# Designing a minibinder for a Paenibacillus sigma factor

The target is a sigma-70 family RNA polymerase sigma factor from Paenibacillus.

Target sequence: MEEWYFLIRRPFHDLDTTVQKLVYDSYYQFVYRDINLILHDHALVEDVIQNAFIKLISKGPTLCSDNNLPAWIKLVTRNTALDYLKKIKKERILIRKSLIKIRNDEFSEISVTSEVESKWRNEMLHEAITELKISYQILIYLYYLEYKSYKEICQELHITEGALAKRMARARKKLLQIFLDKCGKQ

Starting binder sequence: MRRRARRRRRRRRRRLRRRGGGNFWLVIYLDLYDVYPEDGDFSDEDREVMEEYEEQVEKELEEALR

Modelled complex:
Amino acid sequence: MEEWYFLIRRPFHDLDTTVQKLVYDSYYQFVYRDINLILHDHALVEDVIQNAFIKLISKGPTLCSDNNLPAWIKLVTRNTALDYLKKIKKERILIRKSLIKIRNDEFSEISVTSEVESKWRNEMLHEAITELKISYQILIYLYYLEYKSYKEICQELHITEGALAKRMARARKKLLQIFLDKCGKQ
Amino acid sequence: MRRRARRRRRRRRRRLRRRGGGNFWLVIYLDLYDVYPEDGDFSDEDREVMEEYEEQVEKELEEALR
Repeated sequence: MEEWYFLIRRPFHDLDTTVQKLVYDSYYQFVYRDINLILHDHALVEDVIQNAFIKLISKGPTLCSDNNLPAWIKLVTRNTALDYLKKIKKERILIRKSLIKIRNDEFSEISVTSEVESKWRNEMLHEAITELKISYQILIYLYYLEYKSYKEICQELHITEGALAKRMARARKKLLQIFLDKCGKQ
Repeated sequence: MRRRARRRRRRRRRRLRRRGGGNFWLVIYLDLYDVYPEDGDFSDEDREVMEEYEEQVEKELEEALR
């Protein structure tokens, strides 16, 4: 129901308990599938959804407009999920780097596999996406993660296809600049 | 970078996107390749980073389309 989106913009503690439950349950149903596709771990999905909801009710009342509430809700939740994956992957990468250092001390070189390099690249790309301004993150989410056409995005955001094309080009350029900075300073 | 390899990569990227299914990191990355050769002031270090991943990206794309 579209009305529950607008209740996230109300101070959550002002809502009676029945309404609070309706809002959370509606939110849960709205995001569960997307987050499960990312995480594939029910316990982690539950943690992410709860954590993301706390962020949403904290920030919702301060949004400048009602435009793009469904996209914003999904963006916050997906970013929370990706942040959890980043933390998990950072731990695994630190262990891998330690193992490479130990083997180099034994005067042998260990080649980094293409699978490890793909994980590194995707993690840097994820970090770069989170550094984009929110309007660019929304575009990336709708086009790449939701698989929406330009026409569908234009309808959702109430902009022309020409305006969308320009914004997507700027978003991609900024994303590339941030990504290359992270990879070069790595 | 050869024009023929770039054109082939674009066709395969479009096919991957139409297919869906969670390969969005690869699709995003391939779109950044299109920005890189045509736009912006990119240093020799930036070029080296993009070239470092090129073989890896082609292998991933082949596996994703199998």

All structures and binding outcomes here are computed predictions, not measurements.

## Helix 2 and its neighbours

Design 1 makes the mutation I28V and is predicted to bind more weakly than the reference, the best design so far, which is initially the starting binder. Binder Ile28, in helix 2, rests against target Leu125 and Tyr144. Valine is one methylene smaller and may fill that space less well in this background, but the variant cannot be placed reliably enough to tell.

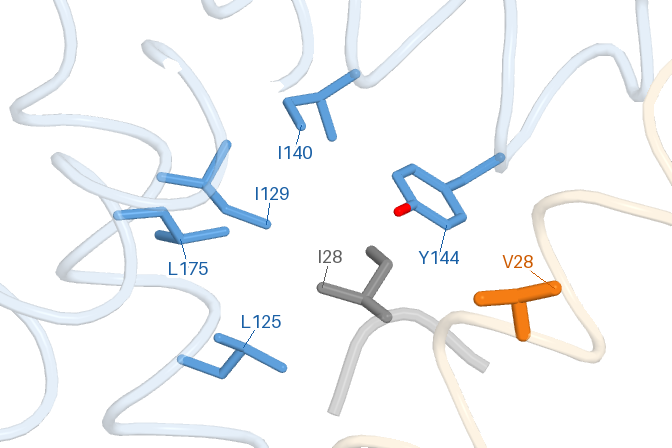
I28V laid onto the reference pose near target Leu125 and Tyr144, with the old side chain gray, the new one orange and target residues blue. Only one of the repeated predictions is pictured each time, with dashes for its possible hydrogen bonds; the text counts only contacts that most of the models share.

Design 2 applies V27N + F42L + Y53F, which is predicted to disfavor binding. In the reference, binder Val27 touches target Tyr144, loop residue Phe42 covers target Leu176 and Leu180, and Tyr53 of helix 3 lies against target Arg121. The variant's pose is uncertain, and no single mutation can be blamed.

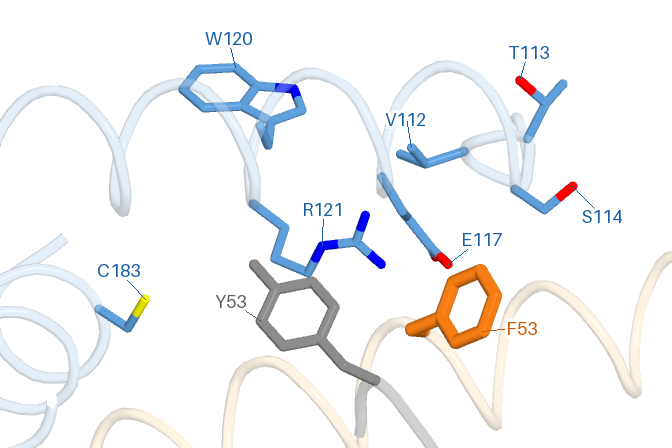
Y53F laid onto the reference pose near target Trp120, Arg121 and Cys183.

With F24I + I28V + L32F, design 3, predicted binding gets worse. All three lie along helix 2, where binder Phe24 meets target Leu145 and binder Leu32 sits among target Arg172, Leu175 and Leu176. Shrinking two side chains while enlarging another may spoil the fit, though no dependable pose shows it.

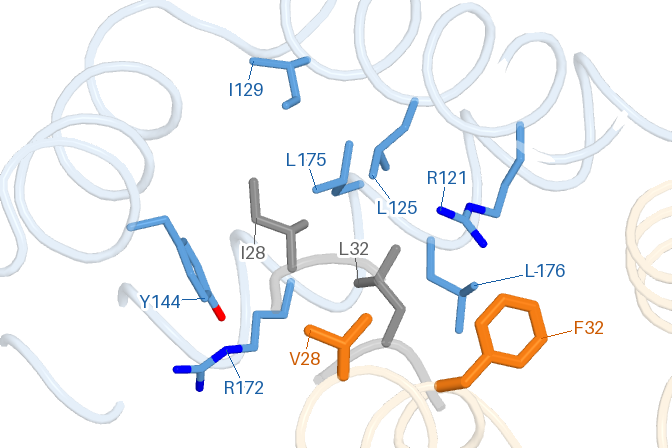
L32F and I28V laid onto the reference pose near target Leu125, Tyr144, Leu175 and Leu176.

Design 4, carrying Y29L, likely ranks below the reference as a binder. Binder Tyr29 lies against target Arg121 and Phe179. Leucine keeps the hydrophobic character without the ring or hydroxyl, but its placement here is too uncertain to explain the loss.

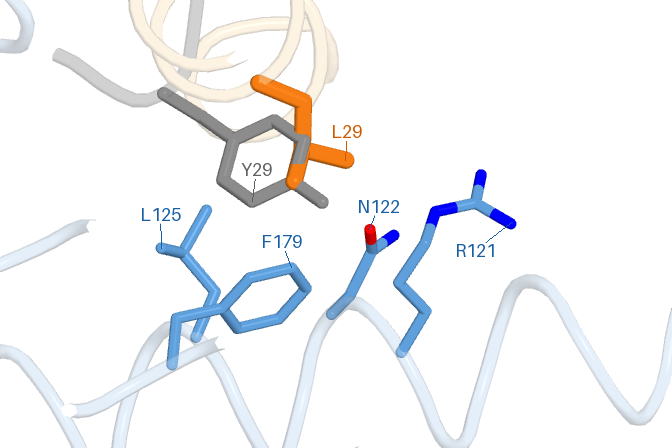
Y29L beside target Arg121, Leu125 and Phe179.

## Across the helices and the loop

When R13P + F42R + K59A is present, in design 5, the binder's hold is expected to loosen. Binder Arg13 and Lys59 only graze target Tyr143 and Ser114, respectively. Proline could disrupt helix 1, and arginine is a poor chemical match for the target leucines beneath binder Phe42. Both are inferences, since the complex is unresolved.

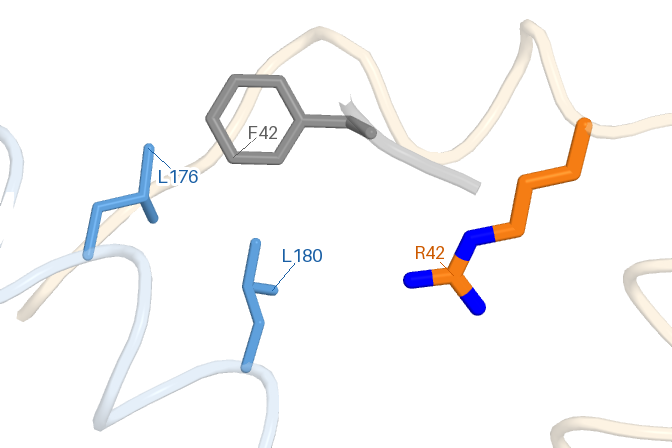
R13P's companion mutation F42R, laid onto the reference pose near target Leu176 and Leu180.

Design 6, W25E + Y29L + V49L, has a higher predicted affinity than the reference and replaces it. Binder Glu25 gives up the tryptophan's contact with target Ile129, stays against target Asn122, Leu125 and His126, and adds a hydrogen bond to the histidine. Binder Leu29 keeps target Arg121 and Phe179 and also reaches Leu125. Binder Leu49, like the valine before it, covers target Leu180 and Cys183.

Elsewhere, binder Arg13 gains a hydrogen bond to target Tyr143 while nearing the like-charged Arg172, and binder Gln56 loses its bond to target Ser118. Y29L fared poorly alone, so its effect seems to depend on its companions, and the credit belongs to the set.

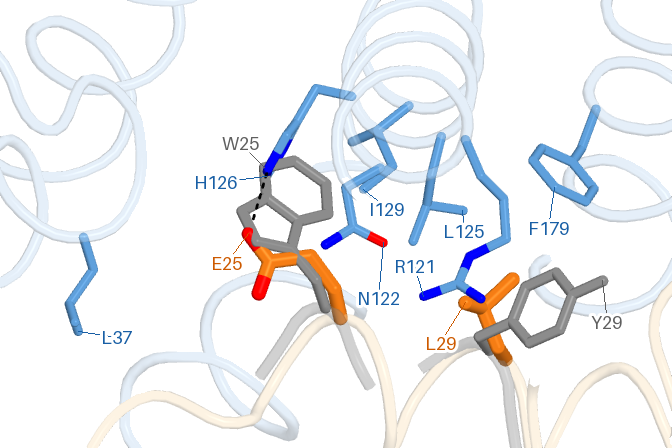
W25E and Y29L beside target Arg121, Leu125, His126 and Phe179.

Design 7 introduces Y53F alone and is predicted to bind more tightly, becoming the reference. Binder Tyr53 touched target Arg121 and Cys183, whereas Phe53 touches Arg121 and Phe179. Removing the hydroxyl may let the ring settle against its aromatic neighbour. The same mutation was part of design 2, which shows how little a combined loss says about each member.

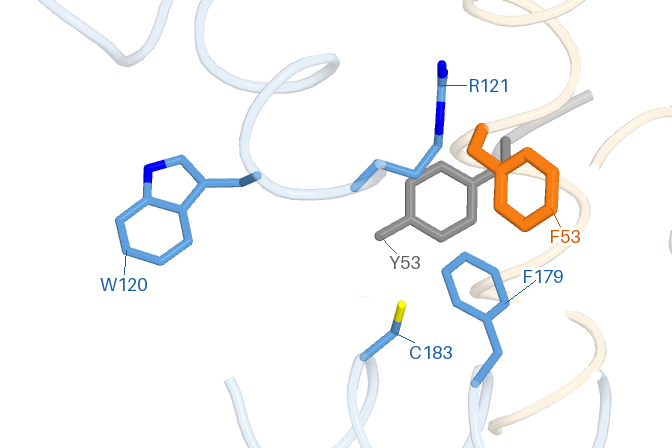
Y53F beside target Trp120, Arg121, Phe179 and Cys183.

Applied to this reference, V27N, design 8, is computed to disfavor binding. Binder Asn27 still touches target Tyr144, but the pose shifts. Binder Phe24 picks up target Ile129, Tyr141 and Tyr144, while binder Arg17 loses its hydrogen bonds to the backbone of target Tyr143 and Lys148. The cost may come from that rearrangement more than from the asparagine's own contact.

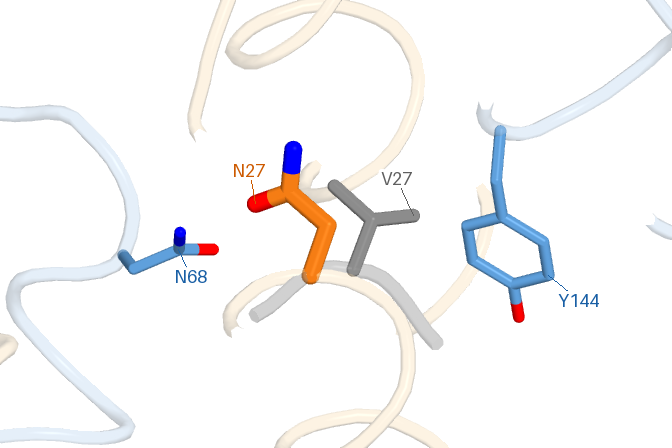
V27N near target Tyr144, with the old binder laid onto the new pose.

For design 9, F42Y + D46I + E60T, predicted binding gets much worse. In the reference, binder Phe42 and Asp46 both lean on target Leu180, and binder Glu60 forms a hydrogen bond to target Ser118 and a salt bridge with Arg121. Threonine cannot make that salt bridge, which is one possible cause, but there is no trustworthy pose and the mutations cannot be separated.

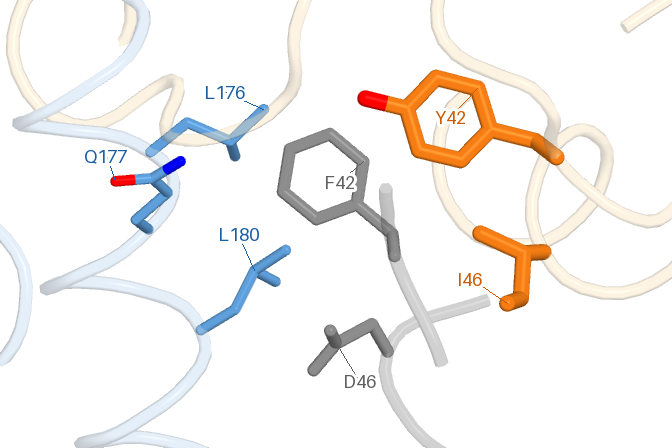
F42Y and D46I laid onto the reference pose near target Leu176, Gln177 and Leu180.

## Around target Tyr144 and Leu175

With R17Y + I28Y, design 10 likely ranks far below the reference as a binder. Binder Arg17, in helix 1, hydrogen-bonds to the backbone of target Tyr143, Tyr147 and Lys148, an arrangement tyrosine is unlikely to reproduce. A ring at binder position 28 may also crowd target Leu125 and Tyr144. The prediction yields no firm placement to test either idea.

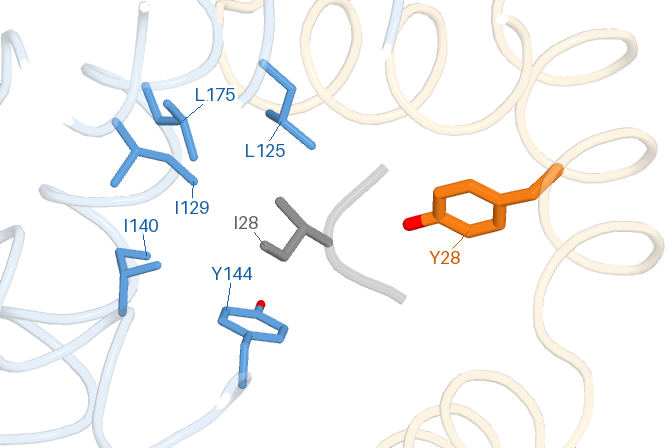
I28Y laid onto the reference pose near target Leu125, Ile140 and Tyr144.

Given L32M + Y36L + F53W, design 11, the binder's hold is expected to loosen. Binder Met32 keeps target Leu175 and Leu176 but trades Arg172 for Phe179. Binder Leu36 sits against target Leu176, which the tyrosine only brushed. Binder Trp53 keeps target Arg121 and reaches Trp120 and Cys183, but leaves Phe179. Binder Arg13 also loses its bond to target Tyr143. The new hydrophobic contacts apparently do not repay those displaced.

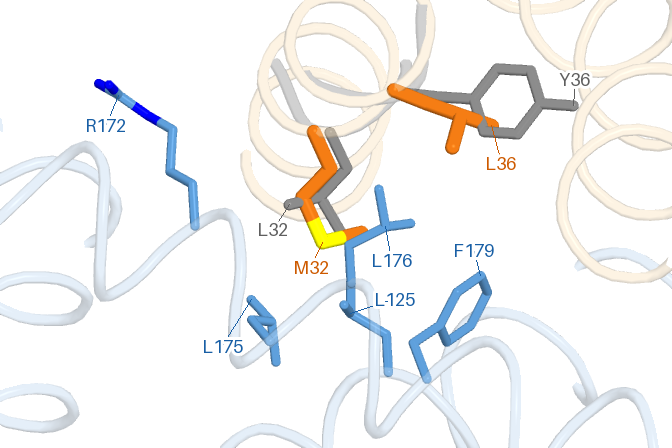
L32M and Y36L beside target Arg172, Leu175, Leu176 and Phe179.

The predicted affinity of design 12, N23S + E25K + I28R, is far lower than the reference's. Binder Asn23, in a loop, has no lasting target contact. Lysine at binder position 25 reverses the charge of target His126's hydrogen-bond partner, and arginine at 28 brings a charge to a hydrophobic site. Either could be costly, although the variant's position remains undetermined.

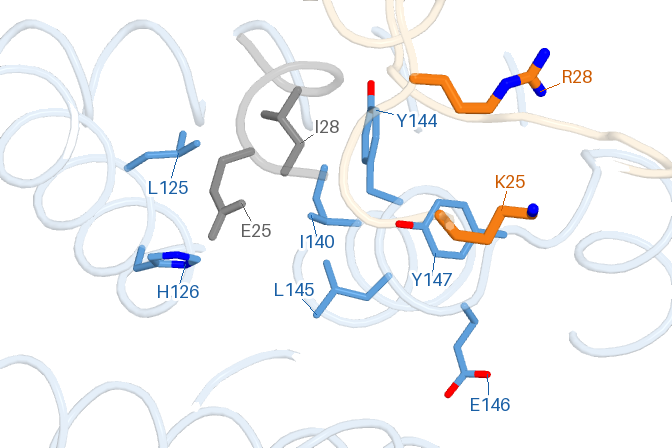
E25K and I28R laid onto the reference pose near target Leu125, His126 and Tyr144.

## From helix 3 back to the glycine loop

Design 13, the E52R variant, is predicted to bind more tightly and becomes the reference. Binder Glu52, in helix 3, had no persistent contact with the target, whereas Arg52 forms a salt bridge with target Glu117. Turning a like charge into a complementary one plausibly explains the gain.

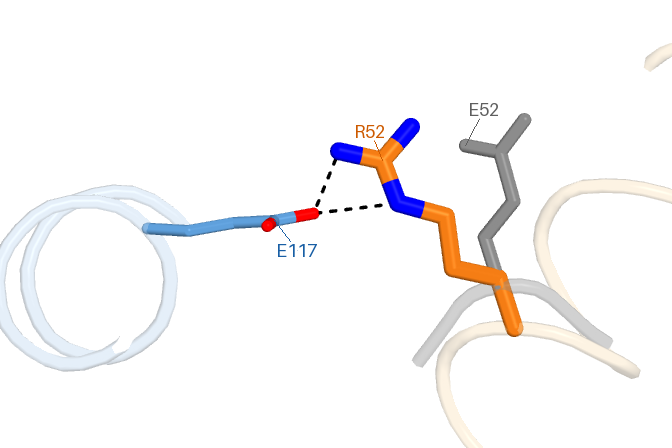
E52R beside target Glu117.

Design 14 applies I28V + P37V, which is computed to favor binding, and both mutations are carried forward. Binder Val28 touches target Leu125 and Tyr144 just as isoleucine did. Binder position 37 stays clear of the target before and after, and binder Val35 loses contact with target Lys173. These contacts do not explain the gain. Replacing proline might relax helix 2, but P37V is not tested alone. Since I28V hurt the starting binder, valine's suitability seems to depend on the surrounding sequence.

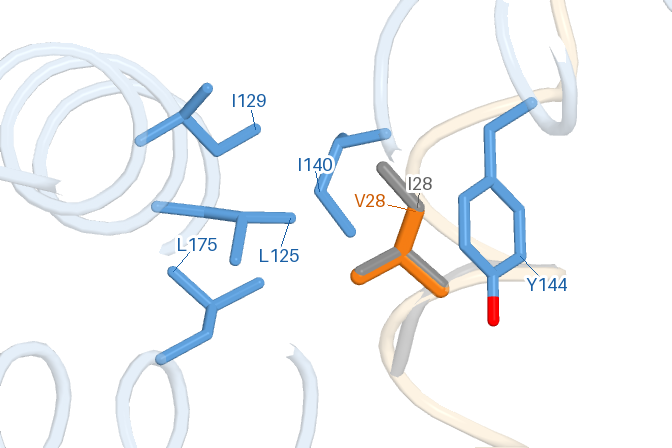
I28V beside target Leu125, Tyr144 and Leu175.

With G20S + F53Y, design 15, predicted binding stays about where it was, and the reference is kept. Binder Ser20 loses the glycine's faint contact with target Tyr147. Binder Tyr53 lets go of target Trp120 but keeps Arg121, Phe179 and Cys183. Unlike the tyrosine replaced in design 7, it reaches Phe179, which may be why the hydroxyl is tolerated here.

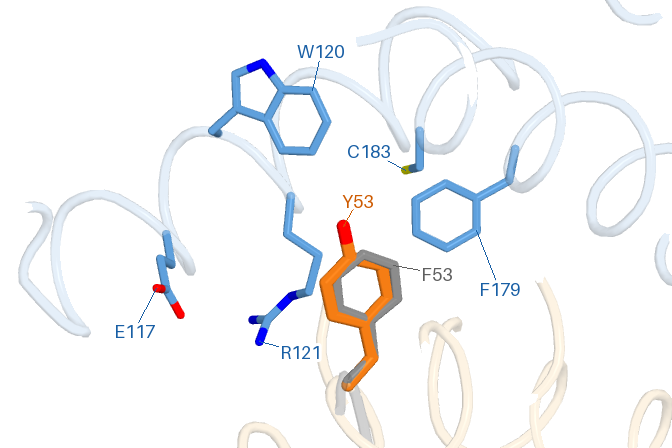
F53Y beside target Trp120, Arg121, Phe179 and Cys183.

Design 16 revisits V27N and likely ranks alongside the reference as a binder, so the mutation is not adopted. Binder Asn27 retains contact with target Tyr144, while binder Arg13 and Arg17 lose hydrogen bonds to target Tyr143 and the Lys148 backbone, respectively. The pose shift of design 8 does not recur, perhaps because the interface is now better anchored.

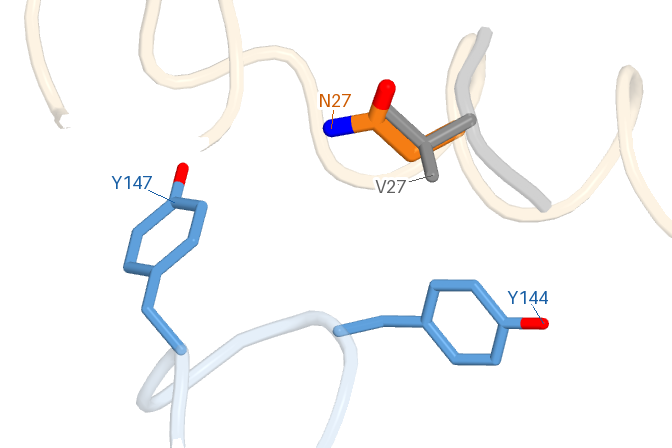
V27N beside target Tyr144 and Tyr147.

With G21F, design 17, the binder's hold is expected to remain about the same, and the reference stands. Binder residue 21 hydrogen-bonds to target Tyr147 through its backbone, which phenylalanine does as well as glycine. The ring adds no steady contact.

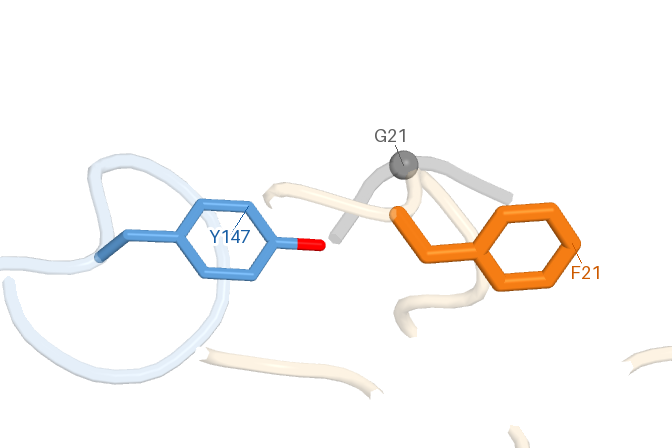
G21F beside target Tyr147.

## The complete interface

The best design overall is design 14, carrying W25E + I28V + Y29L + P37V + V49L + E52R + Y53F. It is predicted to bind far better than the starting binder, and its interface is modelled with confidence.

Final binder sequence: MRRRARRRRRRRRRRLRRRGGGNFELVVLLDLYDVYVEDGDFSDEDRELMERFEEQVEKELEEALR

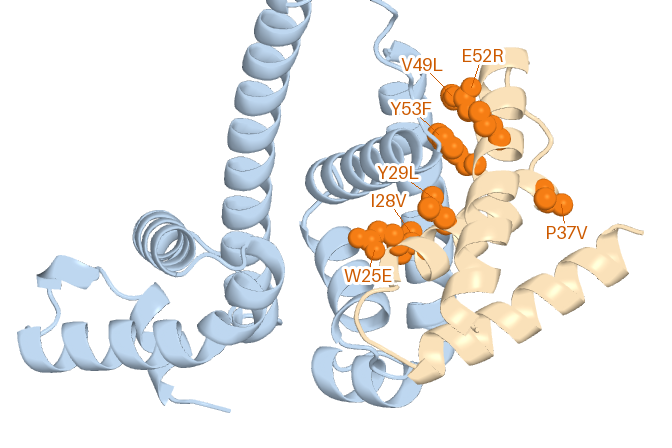
The final complex, with the target pale blue, the binder pale orange and side chains that differ from the start shown as orange spheres.

The predictions favor a hydrophobic core on binder helix 2: phenylalanine at 24 against target His126, Tyr144 and Leu145, a compact aliphatic residue at 28 against Leu125 and Tyr144, and leucines at 29 and 32 reaching Phe179, Leu175 and Leu176. Binder Phe42, Leu49 and Met50 extend this surface over target Leu180. Binder position 53 suits a ring that reaches target Phe179, preferably phenylalanine.

Around that core, the favored designs carry complementary polar groups. Binder Arg17 engages the backbone of target Tyr143 and Lys148, and binder Glu25 bonds to target His126. Binder Asp31, Arg52 and Glu60 form salt bridges with target Arg172, Glu117 and Arg121, respectively.

The predictions discourage combinations that put bulk or charge at binder position 28, or that replace Arg17, Leu32, Phe42 or Glu60, though none of these changes was isolated. They also favor judging each mutation in context, since I28V and Y29L each weaken predicted binding in the starting binder, yet both belong to the best design.